Researcher: The target is a response regulatory domain-containing protein from Rosistilla.

Target sequence: MMPHALLLSTDLFFASRIKSAATEAGYEMSMGKSVEKVTLKDDLRVVIVDLATTGSTVEAISEHIHQQTPTAKLIAFGPHVQTGRLDAAREAGFDLVLTRGQLDRGLSQLFPEL

Starting nanobody, numbered sequentially: EVQLVESGGGLVQAGGSLGLSCSASGLTFSSYSFGWYRQAPGKQREFVARIFSNGVTIYADTVKGRFTISRDNAKNTVYLQMNSLKPEDTAVYYCSSHGIFVPDYWGQGTLVTVSS

Computed backbone of the complex, before any changes:
């Protein structure tokens, strides 16, 4: 079973870049908008959340993921100027919260070692 | 080698209290977040609480106000204080360690039984 990643975003530019990095890391990736409406695949290792375009609150995402797939890493990213959204994700229990620039520089580092 | 060892489980009456401990070795304790999870017979493992290296804590709705997670970096130990226990809290409780770019580690679990 290949490890799986989930991206919660509607931004196709970031989705394309993140998917390329997932493929290079040996991950299959699915994409969705709202955490409540996606099917969580087997062996889900990482959930990546685009704070600018996700359809769910960071609290709802955190609760859902921690309940349904407790071993998955929960990573958020967003515009550096949206400090309120970045801080809310940190307080909601995300494992890593990045600016868009940090995400771009660290794409290969998003995926847990196999 | 990372090892997590839970202790403190046992039988307690509904309404009572119980404290769990999780000793961690083989990791740089202060740089990890830690969690408590539980699994009742016939059910999926469920999230209970998590504490991050910066001190942030989060709780499942079912335990808010009753359970408190804490850590002591000097003793490499994570705690779960459980108050106002209910029969629904009966489960094997697992300690876990969470690093961003390393695998999670899990303890063997400690059984908590809450009798009515």
């Amino acid at each position: 079973m290949m490890p799986h990643a989930l991206l919660l975003s509607t931004d196709l530019f970031f989705a394309s870049r993140i998917k390329s990095a997932a493929t290079e890391a040996g991950y299959e990736m699915s994409m969705g908008k709202s955490v409540e409406k996606v099917t969580l695949k087997d062996d889900l290792r990482v959930v990546i959340v685009d704070l600018a375009t996700t359809g769910s609150t960071v609290e709802a995402i955190s609760e859902h993921i921690h309940q349904q797939t407790p071993t998955a890493k929960l990573i958020a990213f967003g515009p550096h100027v949206q400090t309120g959204r970045l801080d809310a994700a940190r307080e909601a229990g995300f494992d890593l919260v990045l600016t868009r620039g940090q995400l771009d520089r660290g794409l290969s580092q998003l995926f847990p070692e196999l | 080698e990372v090892q997590l060892v839970e202790s403190g489980g046992g039988l307690v009456q509904a309404g009572g209290s119980l404290g769990l401990s999780c000793s961690a070795s083989g990791l740089t304790f202060s740089s990890y977040s830690f969690g408590w999870y539980r699994q009742a017979p016939g059910k999926q493992r469920e999230f209970v609480a998590r504490i991050f290296s910066n001190g942030v804590t989060i709780y499942a709705d079912t335990v808010k106000g009753r359970f408190t997670i804490s850590r002591d970096n000097a003793k490499n130990t994570v705690y779960l204080q459980m108050n106002s226990l209910k029969p629904e809290d009966t489960a094997v409780y697992y300690c876990s360690s969470h690093g961003i770019f390393v695998p999670d580690y899990w303890g063997q679990g400690t059984l908590v039984t809450v009798s009515s």

Modeller: Every structure and binding effect discussed here is a computed prediction, not a measurement.

Researcher: Does glutamine in place of the nanobody's Ile100 strengthen or weaken the complex?

Modeller: It is predicted to weaken it. Ile100, in CDR3, rests against the target's Asp95 and Leu96, whereas the mutant has no reliable placement on the target. A polar amide is probably a poor partner for that leucine. The starting sequence remains the working design.

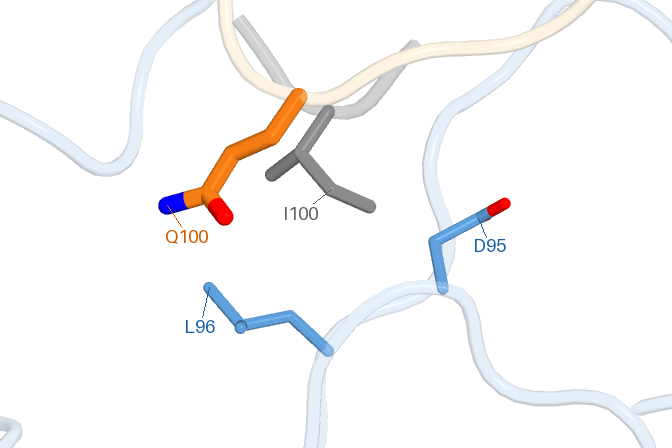
Glutamine in place of Ile100, overlaid on the earlier pose near Asp95 and Leu96, with the old side chain gray, the new one orange and target residues blue. Dashes in these pictures mark polar contacts in a single prediction; only those that persist from model to model count as bonds in the text.

Researcher: Should lysine in place of Val56 go into affinity maturation?

Modeller: No, it seems to undermine predicted binding. Val56, in CDR2, lies against the target's Glu91. Lysine could in principle pair with that acid, but the mutant's position is uncertain, so there is no evidence that it does. Valine stays.

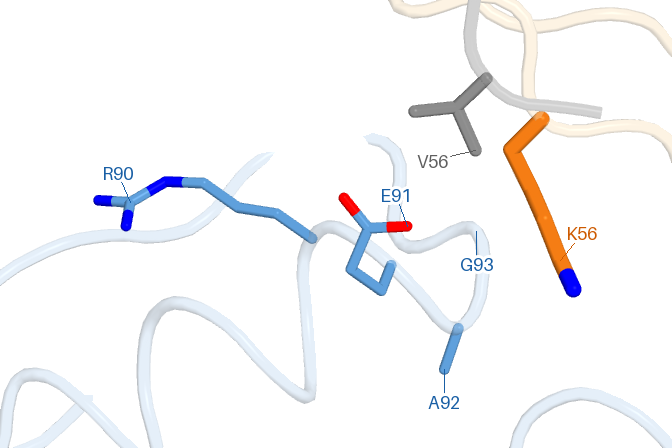
Lysine in place of Val56, with target residues Arg90 to Gly93.

Researcher: Is the mutant with leucine in place of Phe52 a stronger or weaker binder than the working design?

Modeller: Weaker, by prediction. This CDR2 ring covers the target's Gly93, and with leucine the binding mode becomes unclear. Glycine leaves the backbone exposed, which a flat ring may cover better than a branched chain.

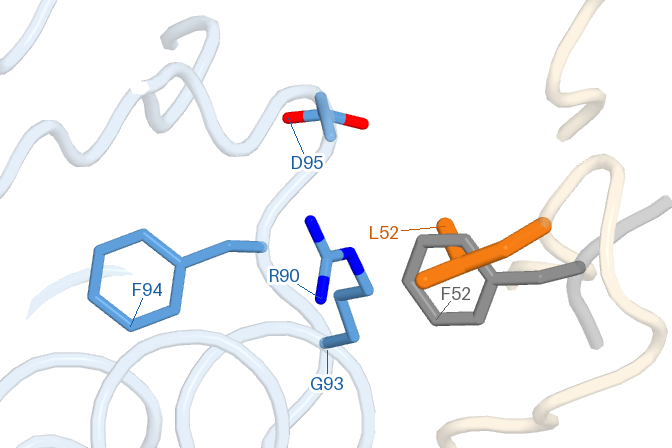
Leucine in place of Phe52, with the target's Arg90, Gly93, Phe94 and Asp95.

Researcher: With tryptophan in place of Phe52, would the nanobody lose grip?

Modeller: Yes, its modelled grip would loosen. No dependable arrangement replaces the contact with the target's Gly93. Being aromatic appears insufficient, and the double ring may be too bulky. Phe52 stays.

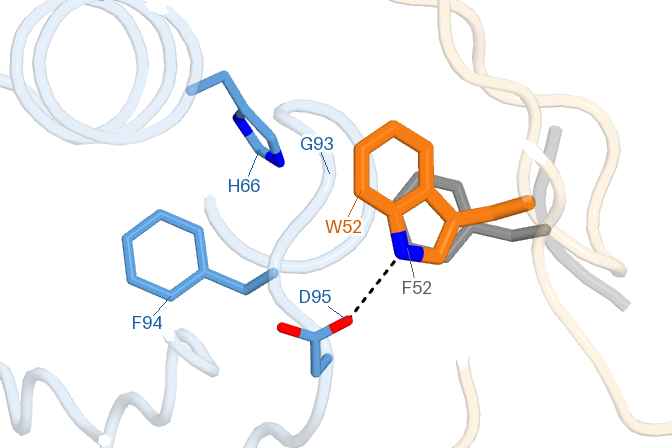
Tryptophan in place of Phe52, with the target's His66, Gly93, Phe94 and Asp95.

Researcher: In deciding what to keep, should we expect worse binding with aspartate in place of Gly99?

Modeller: Yes, worse than the working design in the prediction. Gly99, in CDR3, makes a backbone hydrogen bond to the target's Lys73. Aspartate might seem a natural partner for lysine, but the mutant cannot be placed with confidence, and the contacts do not say why. It is dropped.

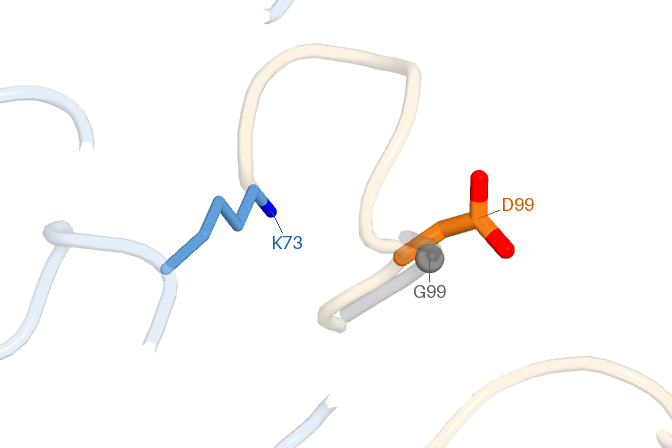
Aspartate in place of Gly99, with the target's Lys73.

Researcher: Do arginine in place of His98 and valine in place of Ile100 together strengthen or weaken the complex?

Modeller: They strengthen the predicted complex. His98, in CDR3, only grazes the target's Pro70 and Lys73. Arginine hydrogen-bonds to the target backbone at Pro70, Thr71 and Ala72, lies along Lys73 and Asp95, and forms a salt bridge with Asp95. Its long reach and multiple donors suit that cluster of oxygens. Val100 keeps the contact with the target's Leu96 but leaves Asp95.

Elsewhere, the nanobody's Arg50 loses its own bridge to Asp95, Phe52 gains contact with that aspartate, and framework Phe47 shifts from the target's Gln67 to Pro70. Neither replacement appears alone, so the credit cannot be divided. Both enter the working design.

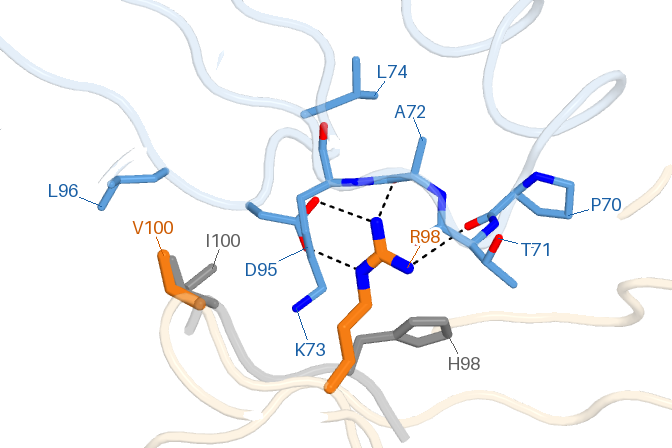
Arginine in place of His98 and valine in place of Ile100, with target residues Pro70 to Leu74, Asp95 and Leu96.

Researcher: On this background, should lysine in place of Val56 go into affinity maturation?

Modeller: No, it appears to undermine predicted binding badly. Valine still touches the target's Glu91, and lysine again leaves the docking in doubt. A compact nonpolar group may suit this spot better than a long, charged one.

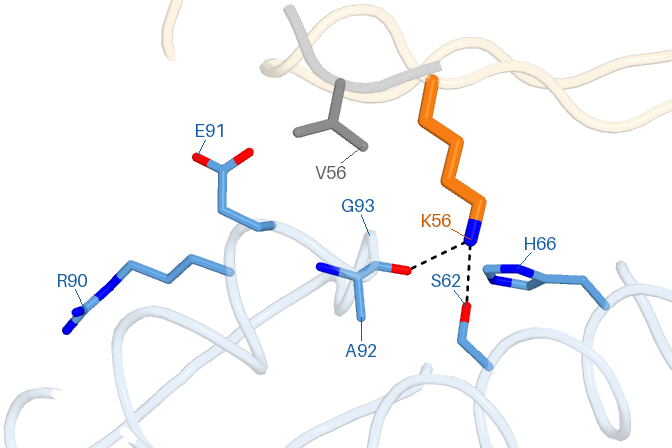
Lysine in place of Val56, with the target's Ser62, His66 and Arg90 to Gly93.

Researcher: With tyrosine in place of Phe52 and serine in place of Arg98, is the binder stronger or weaker?

Modeller: Much weaker in the prediction, with no trustworthy pose. Tyrosine adds a hydroxyl to the ring that sits against the target's Gly93 and Asp95. Serine lacks the charge for arginine's salt bridge and probably the reach for its hydrogen bonds. Either could be responsible, and neither is kept.

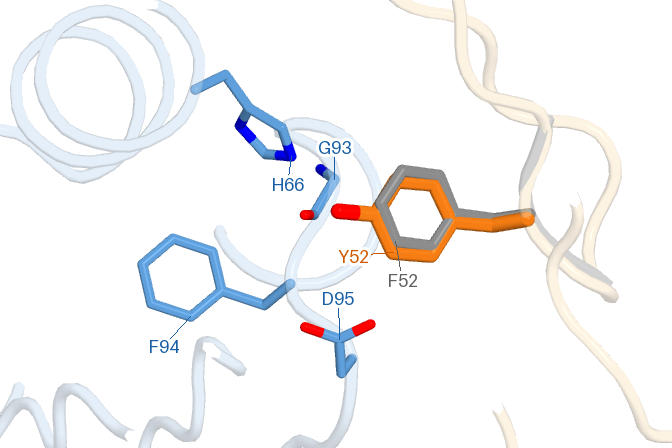
Tyrosine in place of Phe52, overlaid on the earlier pose near the target's His66, Gly93, Phe94 and Asp95.

Researcher: Would aspartate in place of Phe52 cost the nanobody its grip?

Modeller: Yes, the predicted grip would loosen sharply, and the mutant finds no settled position. It gives up the ring over the target's Gly93 and may bring a repelling charge next to Asp95. Together with leucine and tryptophan, this suggests the site suits phenylalanine's particular size and shape.

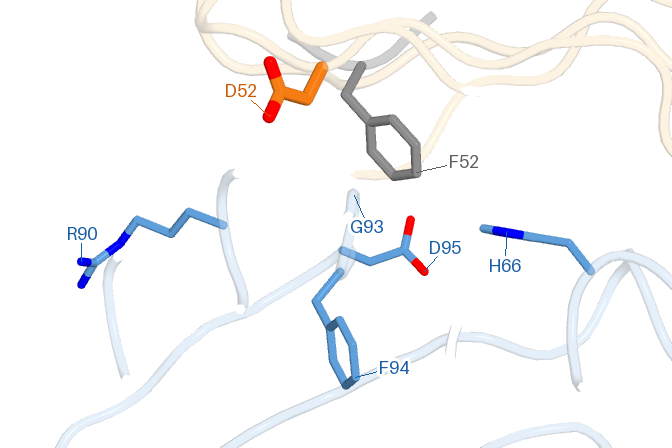
Aspartate in place of Phe52, with the target's His66, Arg90, Gly93, Phe94 and Asp95.

Researcher: Should the mutant with tryptophan in place of Phe101 bind worse than the working design?

Modeller: Yes, it is expected to bind far worse. Phe101, in CDR3, nestles against the target's Leu96 and Gln109, while the mutant's orientation is unresolved. The larger ring may not fit there, so phenylalanine stays.

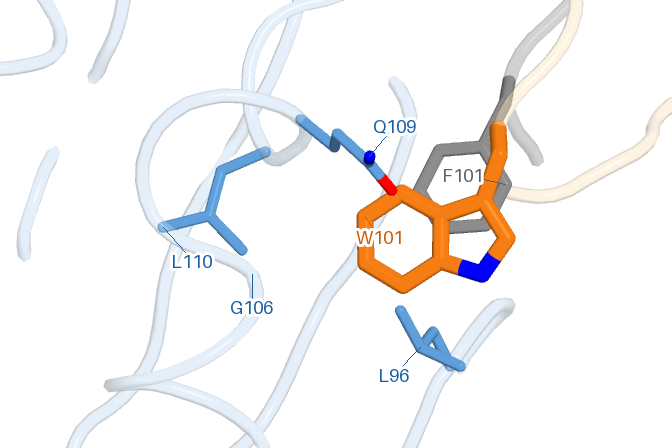
Tryptophan in place of Phe101, with the target's Leu96, Gly106, Gln109 and Leu110.

Researcher: Does leucine in place of Gly99 strengthen or weaken the complex?

Modeller: It greatly strengthens the modelled complex. The backbone hydrogen bond to the target's Lys73 persists, and the new side chain adds no contact of its own. The gains are next door: Val100 now touches the target's Ile75 and Asp95, and Phe101 reaches Leu110.

Leucine may steady CDR3 in a shape that seats those neighbours better. Losing glycine's flexibility is probably not the whole story, since aspartate fared worse here on the starting design, so the side chain's character may matter too. Leu99 joins the working design.

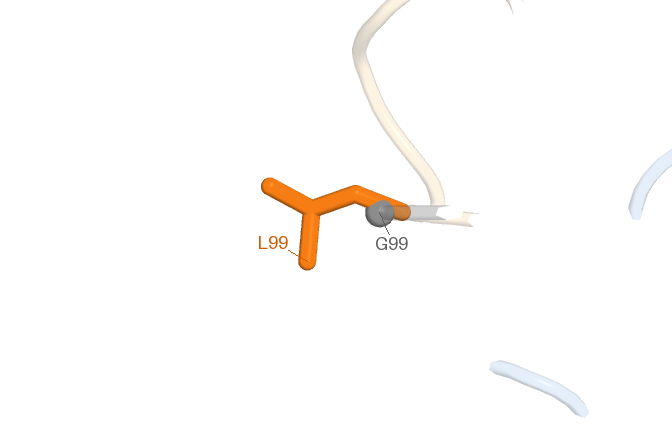
Leucine in place of Gly99, with no target residue close enough to be drawn.

Researcher: Should serine in place of Pro103 go into affinity maturation?

Modeller: No, it seems very damaging to predicted binding. Pro103, in CDR3, only brushes the target's Glu113, yet the mutant has no convincing placement. So slight a contact does not explain the loss. Proline's rigidity may help hold the loop in shape, and it stays.

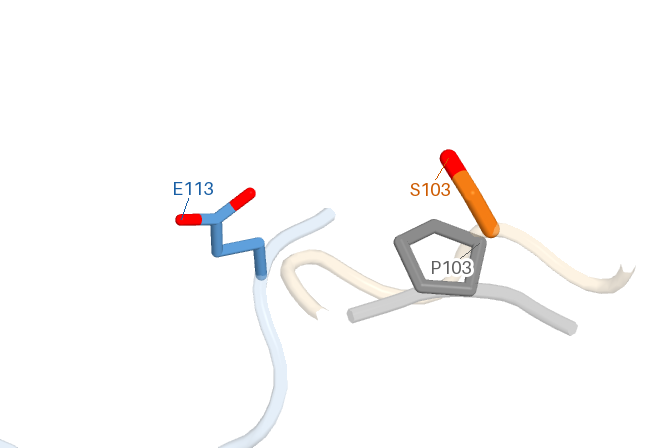
Serine in place of Pro103, overlaid on the earlier pose near the target's Glu113.

Researcher: Is the mutant with glutamate in place of Val100 a stronger or weaker binder?

Modeller: Far weaker, as computed. Valine sits among the target's Ile75, Asp95 and Leu96, and with glutamate the pose is unreliable. An acid would face two hydrophobic side chains and another acid. As with glutamine earlier, the result suggests this position needs a nonpolar group.

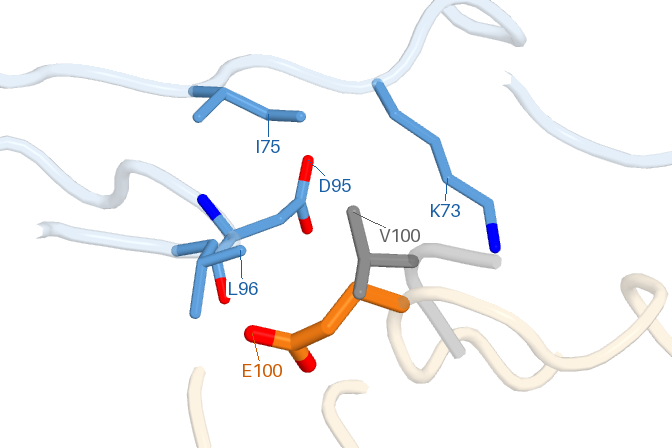
Glutamate in place of Val100, with the target's Lys73, Ile75, Asp95 and Leu96.

Researcher: With Leu99 present, would tryptophan in place of Phe101 loosen the grip?

Modeller: Yes, greatly, according to the prediction. Phe101 now lies against the target's Leu96 and Leu110, with a backbone-to-backbone hydrogen bond to Glu113. Tryptophan keeps that bond but trades both leucines for the target's Gln109. The nanobody's Val100 gains contact with Lys73, which apparently does not compensate. The bigger ring seems unable to occupy the hydrophobic spot, so Phe101 remains.

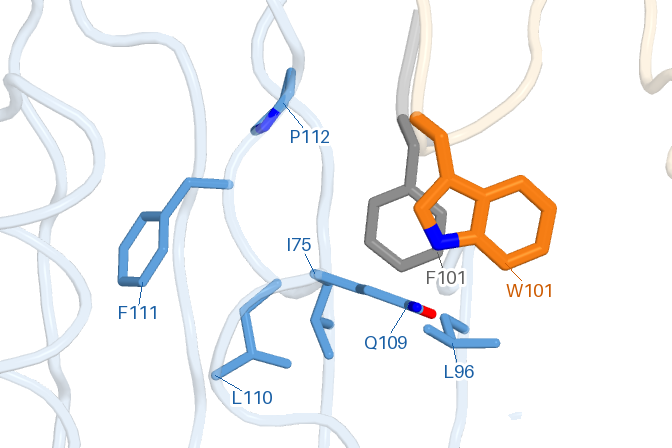
Tryptophan in place of Phe101, with the target's Ile75, Leu96 and Gln109 to Pro112.

Researcher: Should we expect worse binding with leucine in place of Arg98 and methionine in place of Phe101?

Modeller: Yes, predicted binding is far worse, and the binding mode is uncertain. Leucine cannot supply arginine's hydrogen bonds or its bridge to the target's Asp95. Methionine puts a flexible chain where a rigid ring meets the target's Leu96 and Leu110. Their effects cannot be separated, and both are dropped.

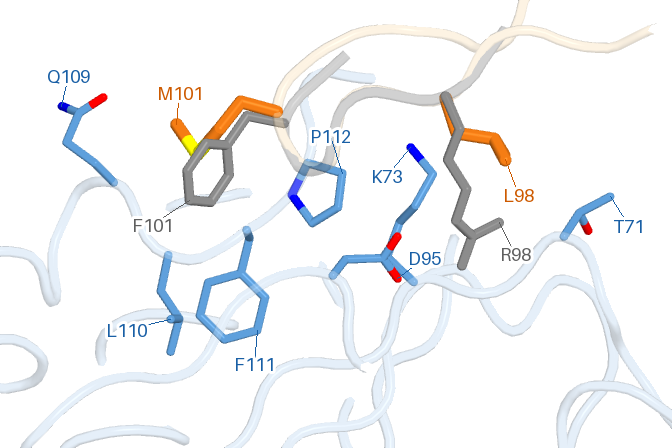
Leucine in place of Arg98 and methionine in place of Phe101, overlaid on the earlier pose near the target's Thr71, Lys73, Asp95 and Gln109 to Pro112.

Researcher: Does tyrosine in place of Val102 strengthen or weaken the complex?

Modeller: It is predicted to strengthen it. Val102, in CDR3, makes a backbone hydrogen bond to the target's Lys73. Tyrosine keeps that and also leans against the target's Glu113, probably because its ring reaches surface that valine cannot. The nanobody's Arg98 loses its packing against Asp95 but keeps the salt bridge. Tyr102 is carried forward.

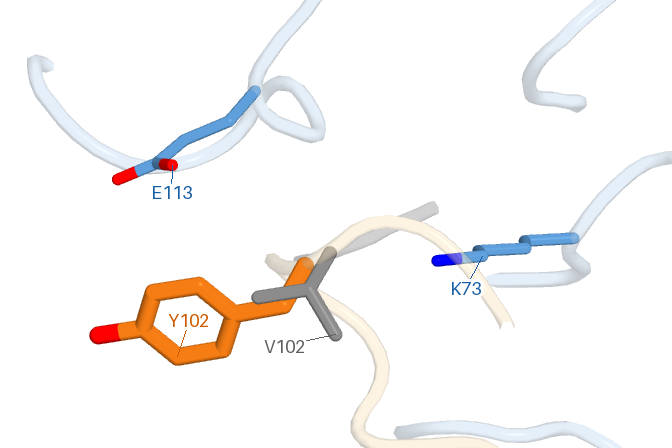
Tyrosine in place of Val102, with the target's Lys73 and Glu113.

Researcher: Which design is best overall?

Modeller: The one carrying Arg98, Leu99, Val100 and Tyr102, which is predicted to bind far better than the start and has a confidently modelled interface.

Its sequence is: EVQLVESGGGLVQAGGSLGLSCSASGLTFSSYSFGWYRQAPGKQREFVARIFSNGVTIYADTVKGRFTISRDNAKNTVYLQMNSLKPEDTAVYYCSSRLVFYPDYWGQGTLVTVSS

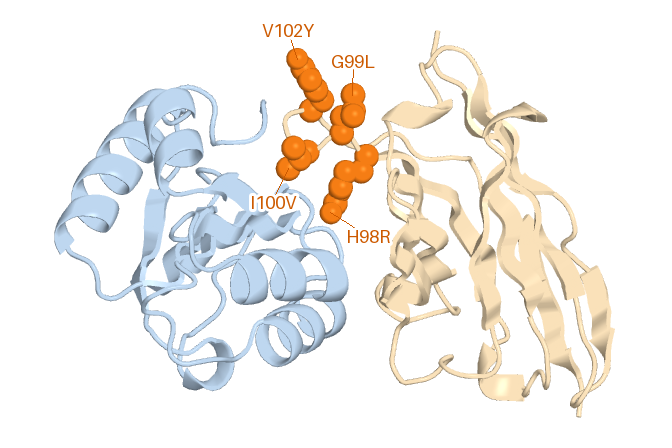
The whole final complex, with the target pale blue, the nanobody pale orange and the side chains that differ from the start as orange spheres.

Researcher: What does this target want from a binder?

Modeller: The predictions favor a CDR3 anchored at the target's Lys73, through backbone hydrogen bonds from Leu99, Val100 and Tyr102 and a salt bridge from Asp104. Position 98 seems to want a long, positive hydrogen-bond donor that reaches the target's Thr71 backbone and Asp95, though it never changes alone. Position 100 favors a nonpolar branched side chain against the target's Ile75 and Leu96, and 101 favors phenylalanine against Leu96 and Leu110. Tyrosine at 102 adds contact with the target's Glu113, while Leu99 and Pro103 probably shape the loop.

In CDR2, the predictions favor phenylalanine at 52 over the target's Gly93 and Phe94, and compact valine at 56 beside Glu91. They argue against polar or acidic groups at 100, tryptophan at 52 or 101, leucine or aspartate at 52, and serine at 103. They also discourage lysine at 56 and aspartate at 99, even though each has an opposite charge nearby on the target.